# A minibinder against a DUF669 domain-containing protein

The surface covered by this 78-residue minibinder belonged to a DUF669 domain-containing protein from Bacillota. It took in a hydrophobic patch, the face of a helix, and strands rich in lysine and arginine.

Target sequence: MDNRGIDNGHELDWDGVIESDGEFIILPPDDYDFVVKGVSRSRFNGSEKMAACNQVTVDIAIDYNGQEVIIKHKLFLHSKVEGLLSAFFRGIGQKKKGEKLRMNWQLVPGSTGRCKIGTRTYNGNEYNDIKKFYPKDEMPVTQATPSYNPGQF

Starting binder: DEDEEIYEKFSDLLDDEGFLDEELLKKYVYENYDFARRLLDYYFYSRLDEDEEYSEKQFDYYENLINSFRDEYEKEQQ

Here is the predicted structure of the unmutated complex.
């Protein structure tokens, strides 16, 4: 019993078909430092509950025990939920409390911050979920360390 | 400022699995129904994903729930 009976895996042929892209790591709920790896713009086409609007997907990278975990976080450009945008931009240090901000998404990649992570479930699948971006202007400077730790033993 | 307060209270409502704390939601409805309605907008926009039907069902569940809490509160005030 190669895996002590944990799974019923089988040998693959040299030209076998594969479909798995690897294991997705579910982070224990906690606070994590992050780095923004990228921003993708797209259009939300609308639904019965929400009018069409522009959206962005922000690639939030967290180092967990030497493994990079990417969380794709969506933000919708809609006035009803400006506070979600404001919290993100305060979280990466582009906005302070009470300031006006002209959004500039080109300045977002490479930004750092700290966030609270939980999970969420859609149709039986579990995902990492960003519950909160902590505002950078309310964090002590000595606690605003890089979120990425290269390599672990 | 008001959007920042809503964000903080919305964040407090989310449990570790991404569901809303229904007892806390009830408290917010008793305090200000219109504010609780705005919290649901934050829930929906933050939970909207590629499965729009699932997201809309979750929104409908919470919308019905806050309406039920409001009705209960109004009966208690009579």
């Amino acid at each position: 019993m190669d895996n002590r009976g944990i799974d019923n895996g089988h040998e693959l042929d040299w030209d076998g078909v594969i479909e798995s892209d690897g294991e997705f790591i579910i982070l224990p709920p906690d606070d994590y430092d992050f780095v923004v790896k990228g921003v993708s713009r797209s259009r939300f086409n609308g639904s019965e509950k929400m009018a069409a609007c522009n959206q962005v997907t922000v690639d939030i990278a967290i180092d967990y025990n030497g493994q990079e975990v990417i969380i794709k976080h969506k933000l919708f450009l809609h006035s009803k939920v400006e506070g979600l945008l404001s919290a993100f931009f305060r979280g990466i240090g582009q906005k302070k409390k009470g300031e006006k901000l002209r959004m500039n998404w080109q300045l977002v990649p490479g930004s750092t911050g700290r966030c609270k992570i939980g999970t969420r479930t859609y149709n039986g699948n579990e995902y990492n979920d960003i519950k909160k971006f902590y505002p950078k202007d309310e964090m002590p400077v000595t606690q605003a360390t890089p979120s990425y730790n290269p390599g672990q033993f | 400022d008001e959007d920042e307060e809503i964000y903080e209270k919305f964040s407090d409502l989310l449990d570790d699995e991404g569901f809303l704390d229904e007892e806390l939601l009830k408290k917010y409805v008793y305090e200000n129904y219109d504010f609780a309605r705005r919290l649901l907008d934050y829930y929906f926009y933050s939970r909207l994903d590629e499965d729009e039907e699932y997201s809309e069902k979750q929104f409908d569940y919470y919308e019905n729930l806050i309406n039920s809490f409001r009705d209960e509160y109004e009966k208690e005030q009579q």

Binder helix 1 lay against target G83, L84 and A87, and the following loop ran past target T119 and K131. Helix 3 and the loop after it covered the hydrophobic patch around target M50 and F76, while helix 4 reached target K49.

All structures and binding changes here were computed, and none was measured at the bench. Each trial applied script-chosen edits to the parent, the best design up to that point. Because the edits came in groups, the explanations are inferences.

## The hydrophobic patch and its charged rim

Trial 1 combined E17K, Y45F and D49N and gave a better predicted binder, which became the parent. F45 kept the tyrosine's contacts with target M50, F76, H78 and V81 and also reached target F44, so this greasy site may prefer a ring without a hydroxyl. N49 gave up salt bridges to target K74 and R120 to rest on target Y122. Position 17 stayed peripheral.

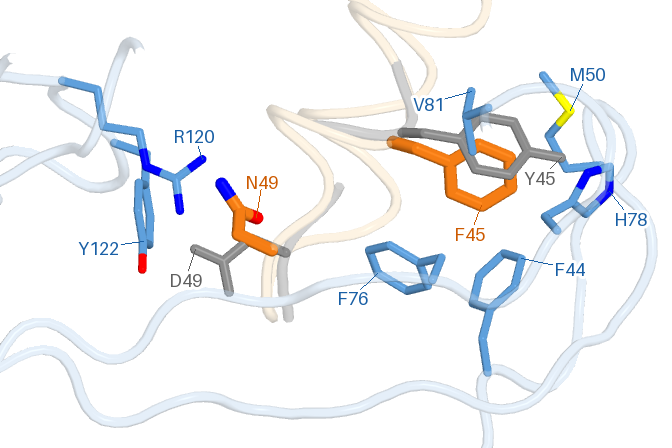
Y45F and D49N near target F44, M50, F76, R120 and Y122, with old side chains gray, new ones orange and target residues blue. In every panel, a dashed line is a polar contact in that particular model; the description keeps to bonds found in a majority of the models.

In trial 2, K17Y and E63I left predicted binding about the same, and the parent stood. Tyrosine only grazed target T119 and R120, as lysine had, and I63 lost a faint contact with target K49. Neither side chain appeared to contribute much.

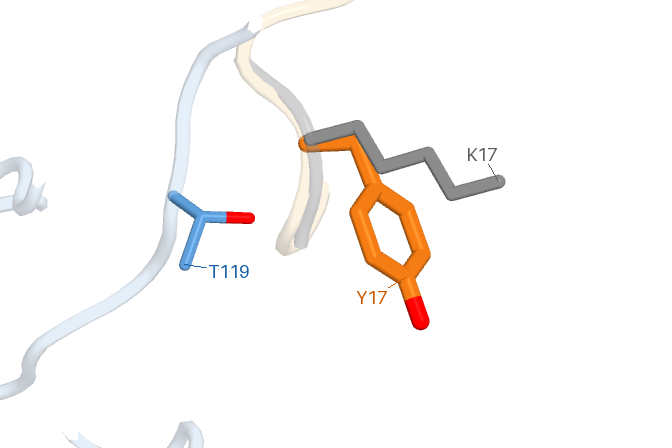
K17Y beside target T119.

With F44K, Q58R and D60K, trial 3 produced a much poorer predicted binder. Binder F44 had rested on target M50, D60 had paired with target K49, and Q58 had lacked a steady partner. The variant could not be placed reliably, so repulsion between the added positive charges and target K49 is only a plausible guess.

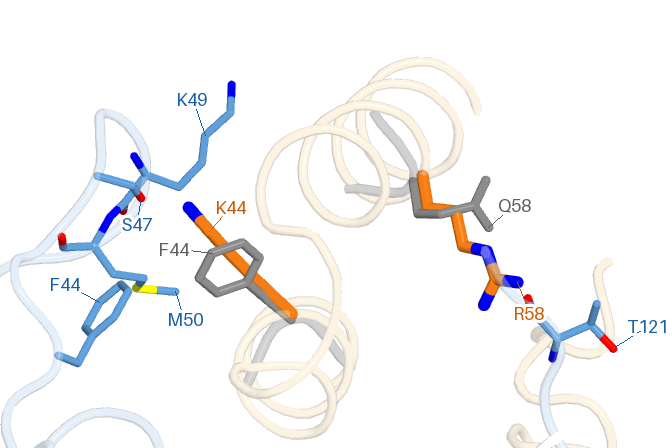
F44K and Q58R near target K49 and M50, with the variant laid onto the parent's pose.

Trial 4 introduced R47A and E52Q, and the result was a better predicted binder. R47 had formed a salt bridge with target D129 but sat close to target R120. Alanine kept the backbone hydrogen bond to that arginine while presumably relieving the repulsion. Position 52 went from brushing target F44 to hydrogen bonding with the backbone of target G46. Both edits were carried forward.

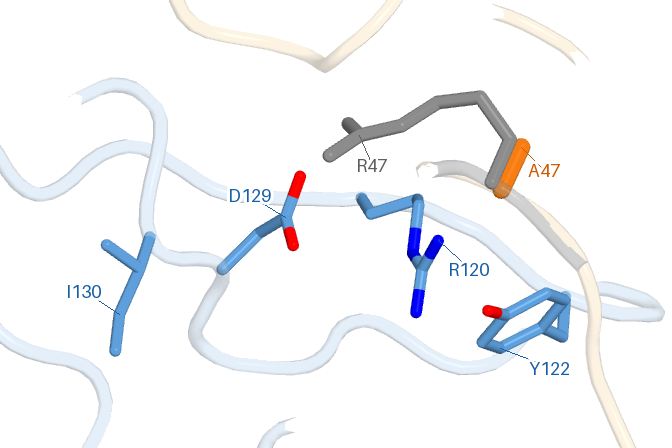
R47A among target R120, Y122 and D129.

## The target helix and its surroundings

Y7F, L48F and F59W made trial 5 a much poorer predicted binder. Y7 had lain against target L84, A87 and K132, with a hydrogen bond to the backbone of target F133. The variant docked differently, with F7 in the hydrophobic patch, position 48 off target F44 and F76, and position 59 off target K49 and M50. Either the missing hydroxyl or the larger rings could have disfavored the original arrangement.

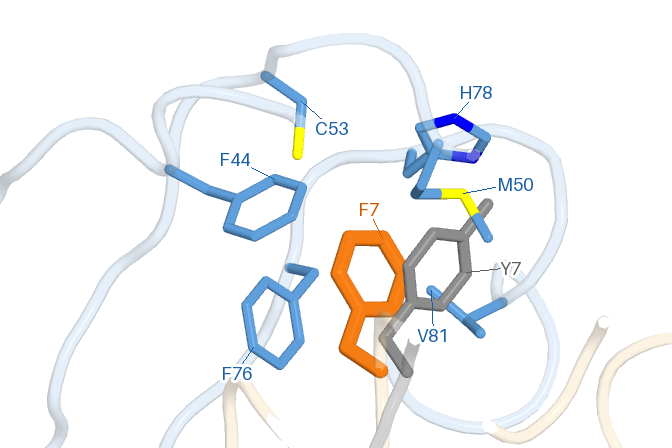
Y7F near target F44, M50 and F76, with the old binder laid onto the new pose.

Trial 6 paired L14A with D41E and yielded a far poorer predicted binder. Alanine lost the leucine's contact with target K131, and nearby binder G18 lost its backbone hydrogen bond to target T119. E41 stayed on target M50 and K80 and added a salt bridge to the latter, which makes the loosened loop the likelier cause.

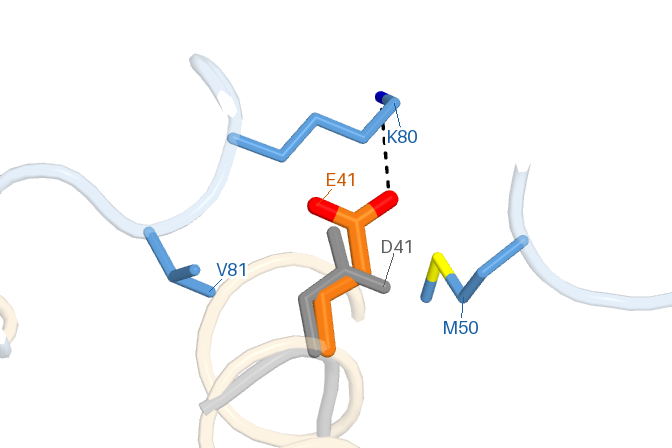
D41E beside target M50, K80 and V81.

The trial 7 variant, carrying Y7F, Y42Q and F45Y, was a much poorer predicted binder. In the parent, Y42 had covered target V81, G83 and L84 and hydrogen bonded to the glycine's backbone. The edits removed that ring, took the hydroxyl from position 7 and restored one at 45. No dependable pose emerged to show which mattered.

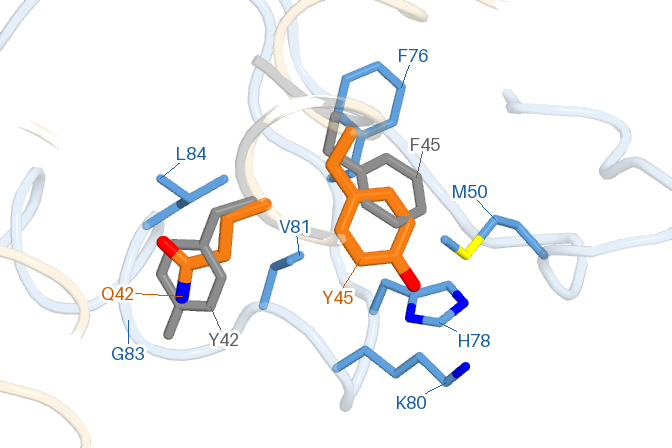
F45Y and Y42Q near target F76, V81 and L84, with the variant laid onto the parent's pose.

Trial 8 made the edits L14F, D15I and E56D, giving a poorer predicted binder. F14 lost contact with target K131, while I15 leaned on that lysine in place of a backbone hydrogen bond. The shorter D56 no longer hydrogen bonded to target S47. The backbone pairing of binder D16 with target T119 also went, suggesting that the loop sat less well.

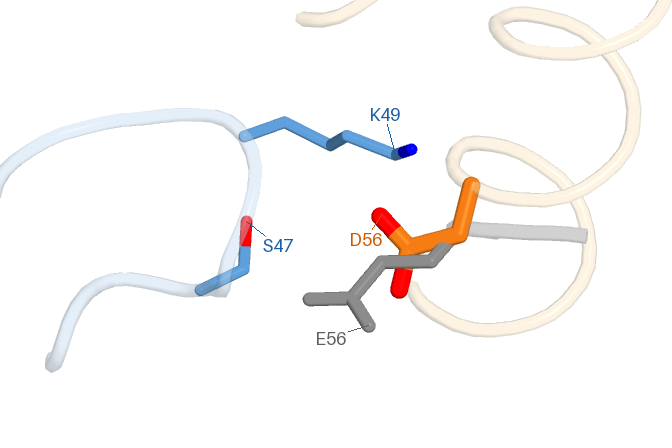
E56D beside target S47 and K49.

In trial 9, Y7M, F10A and N49E led to a far poorer predicted binder. Methionine stayed on the target helix but lost the tyrosine's contacts with target K132 and F133, and A10 lost a light touch on target L84. E49 left target Y122 for target K74 and a salt bridge with target R120, apparently too little to compensate.

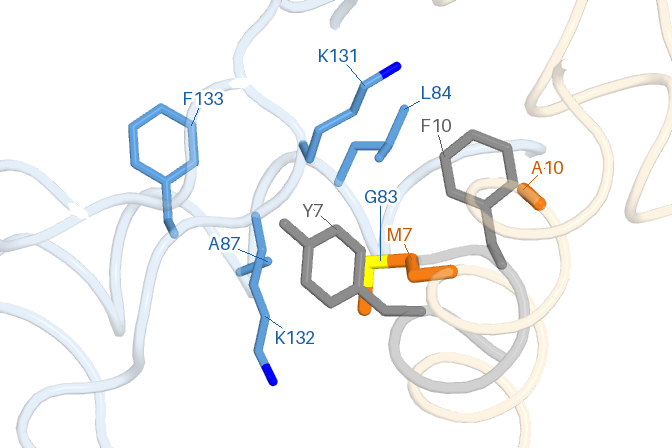
Y7M and F10A near target L84, A87, K132 and F133.

Trial 10 brought together D3T, D16L and Y54M and gave an about equally good predicted binder, so the parent was kept. T3 remained on target G83 without placing an acid near target E82, and M54 remained on target Y122. Position 16 moved from target P29 to K116 but held its backbone pairing with target T119, which may matter more than its side chain.

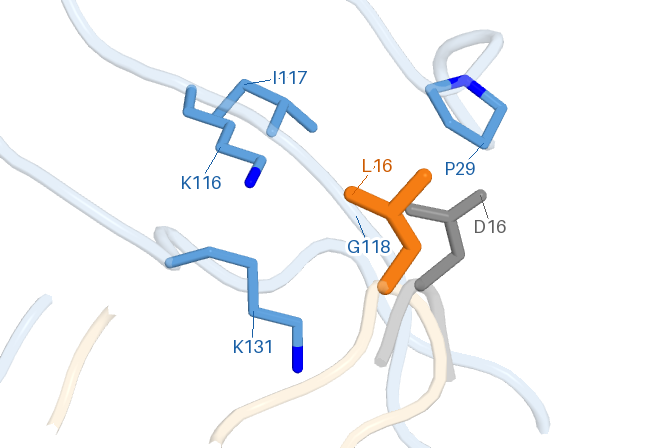
D16L near target P29, K116 and G118.

Y42R and S46N, in trial 11, resulted in a much poorer predicted binder. Of the tyrosine's partners, arginine retained only target L84, and position 46 lost its backbone hydrogen bond to target R120. The pose shifted as well. A flexible, charged chain was probably a poor substitute for a flat ring lying over target G83.

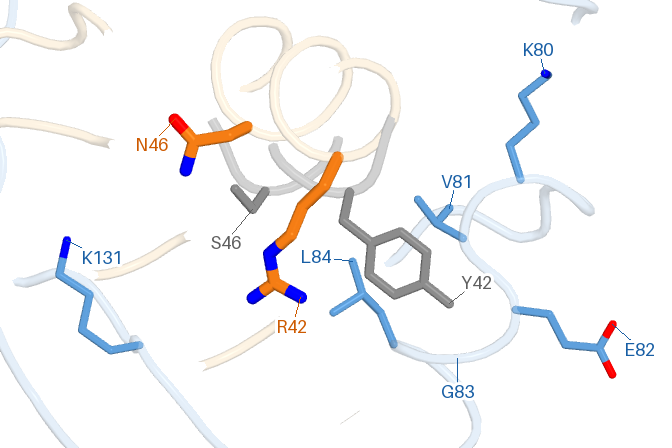
Y42R and S46N, shown with target V81, G83, L84 and K131.

## The basic strands and the adjoining surface

Trial 12 combined L14K, D16E and F45Y, and the variant was a far poorer predicted binder. K14 formed a salt bridge with target D129 but approached target R120, much as R47 once had. E16 kept the backbone pairing with target T119, while Y45 lost contact with target H78. Charge repulsion and the restored hydroxyl were both plausible costs.

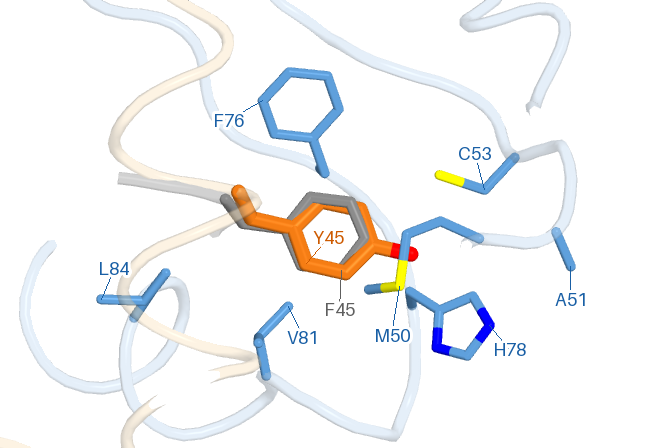
F45Y among target M50, F76, H78 and V81.

With Y7K, L48M and E50Q, trial 13 gave a much poorer predicted binder. K7 lost the tyrosine's contacts, touching target G83 instead and bringing positive charge near target R90. The other edits looked milder: M48 still covered target F44 and F76, and Q50 traded a salt bridge with target K74 for contact with target R120 and Y127.

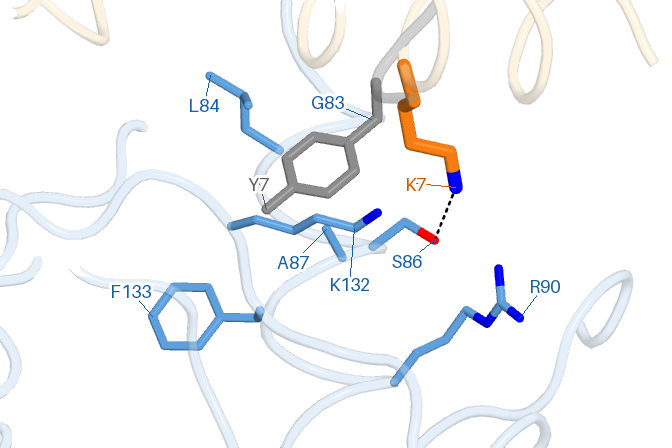
Y7K near target G83, L84, R90 and F133.

Trial 14 introduced L14E, D51N and K57E and produced a better predicted binder, which replaced the parent. E14 lay along target K131 as leucine had, and added salt bridges to it and to target R120, apparently outweighing the closeness of target D129. Neither N51 nor E57 touched the target steadily. Binder Q52, however, gained hydrogen bonds to the backbone of target R43 and N45, so the benefit may have come from either loop.

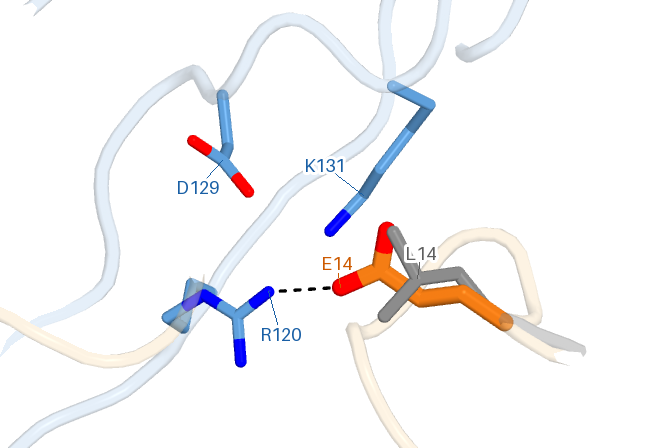
L14E among target R120, D129 and K131.

In trial 15, E14K, D41F and F45Y made a far poorer predicted binder. Reversing the charge at 14 exchanged the glutamate's salt bridges for a pairing with target D129 and a likely repulsion from target R120. F41 and Y45 kept their predecessors' partners, though binder S46 and Q52 lost hydrogen bonds. The charge reversal was the clearest suspect, but as in trial 12 it came together with Y45.

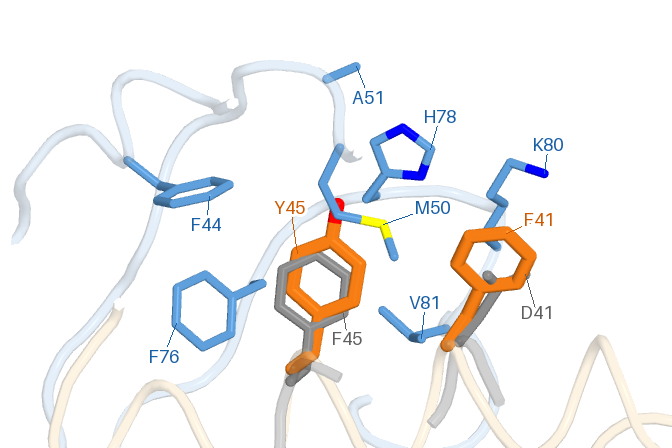
F45Y and D41F near target M50, F76, H78 and K80.

The trial 16 variant, with S46D and E53R, was a much poorer predicted binder. D46 replaced the backbone hydrogen bond to target R120 with a salt bridge, but sat near target D129. R53 rested on target Y122 as the glutamate had. An acid may be badly placed at 46, although an extra arginine beside this basic surface could also have contributed.

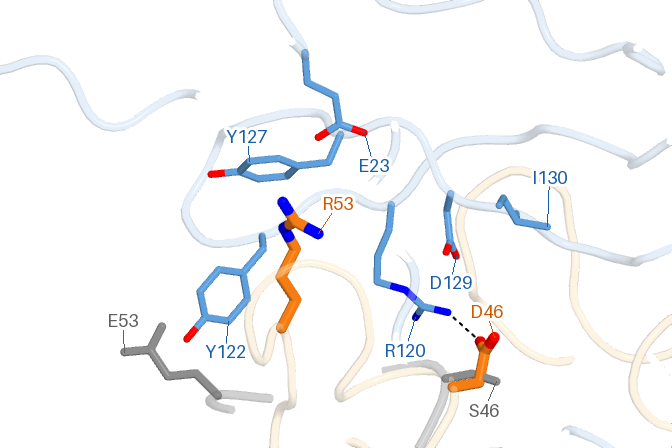
S46D and E53R near target R120, Y122 and D129.

## The interface as a whole

The best design came from trial 14 and carried L14E, E17K, Y45F, R47A, D49N, D51N, E52Q and K57E. It was a far better predicted binder than the start, with a confidently modelled interface.

Final binder: DEDEEIYEKFSDLEDDKGFLDEELLKKYVYENYDFARRLLDYYFFSALNENQEYSEEQFDYYENLINSFRDEYEKEQQ

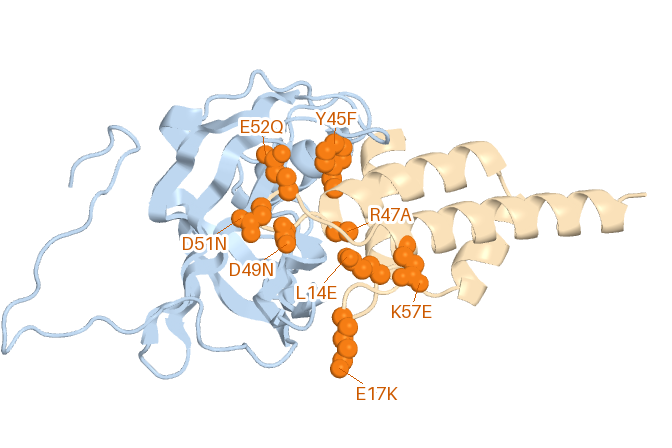
The final complex, with the target pale blue, the binder pale orange and side chains that differ from the start as orange spheres.

Although no edit was tested alone, the predictions favored an aromatic core on the binder. Tyrosine at 7 lay on the target helix and hydrogen bonded to the backbone of target F133, tyrosine at 42 covered target G83 and L84, and phenylalanine at 45 occupied the hydrophobic patch beside binder L48. Every variant that replaced Y7 or Y42, or restored Y45, was a much poorer predicted binder.

Around that core, the predictions favored glutamate at 14 facing target R120 and K131, a backbone pairing between position 16 and target T119, small neutral residues at 46 and 47, and amides at 49 and 52. Binder positions 3, 16, 17, 54 and 63 appeared more tolerant. The predictions argued against positive charge near target R90 or R120, and possibly K49, and against aspartate at 46. On this mixed-charge surface, several poorer predicted binders gained a salt bridge, so any new pairing should be weighed against nearby like charges and the packing or backbone bonds it displaces.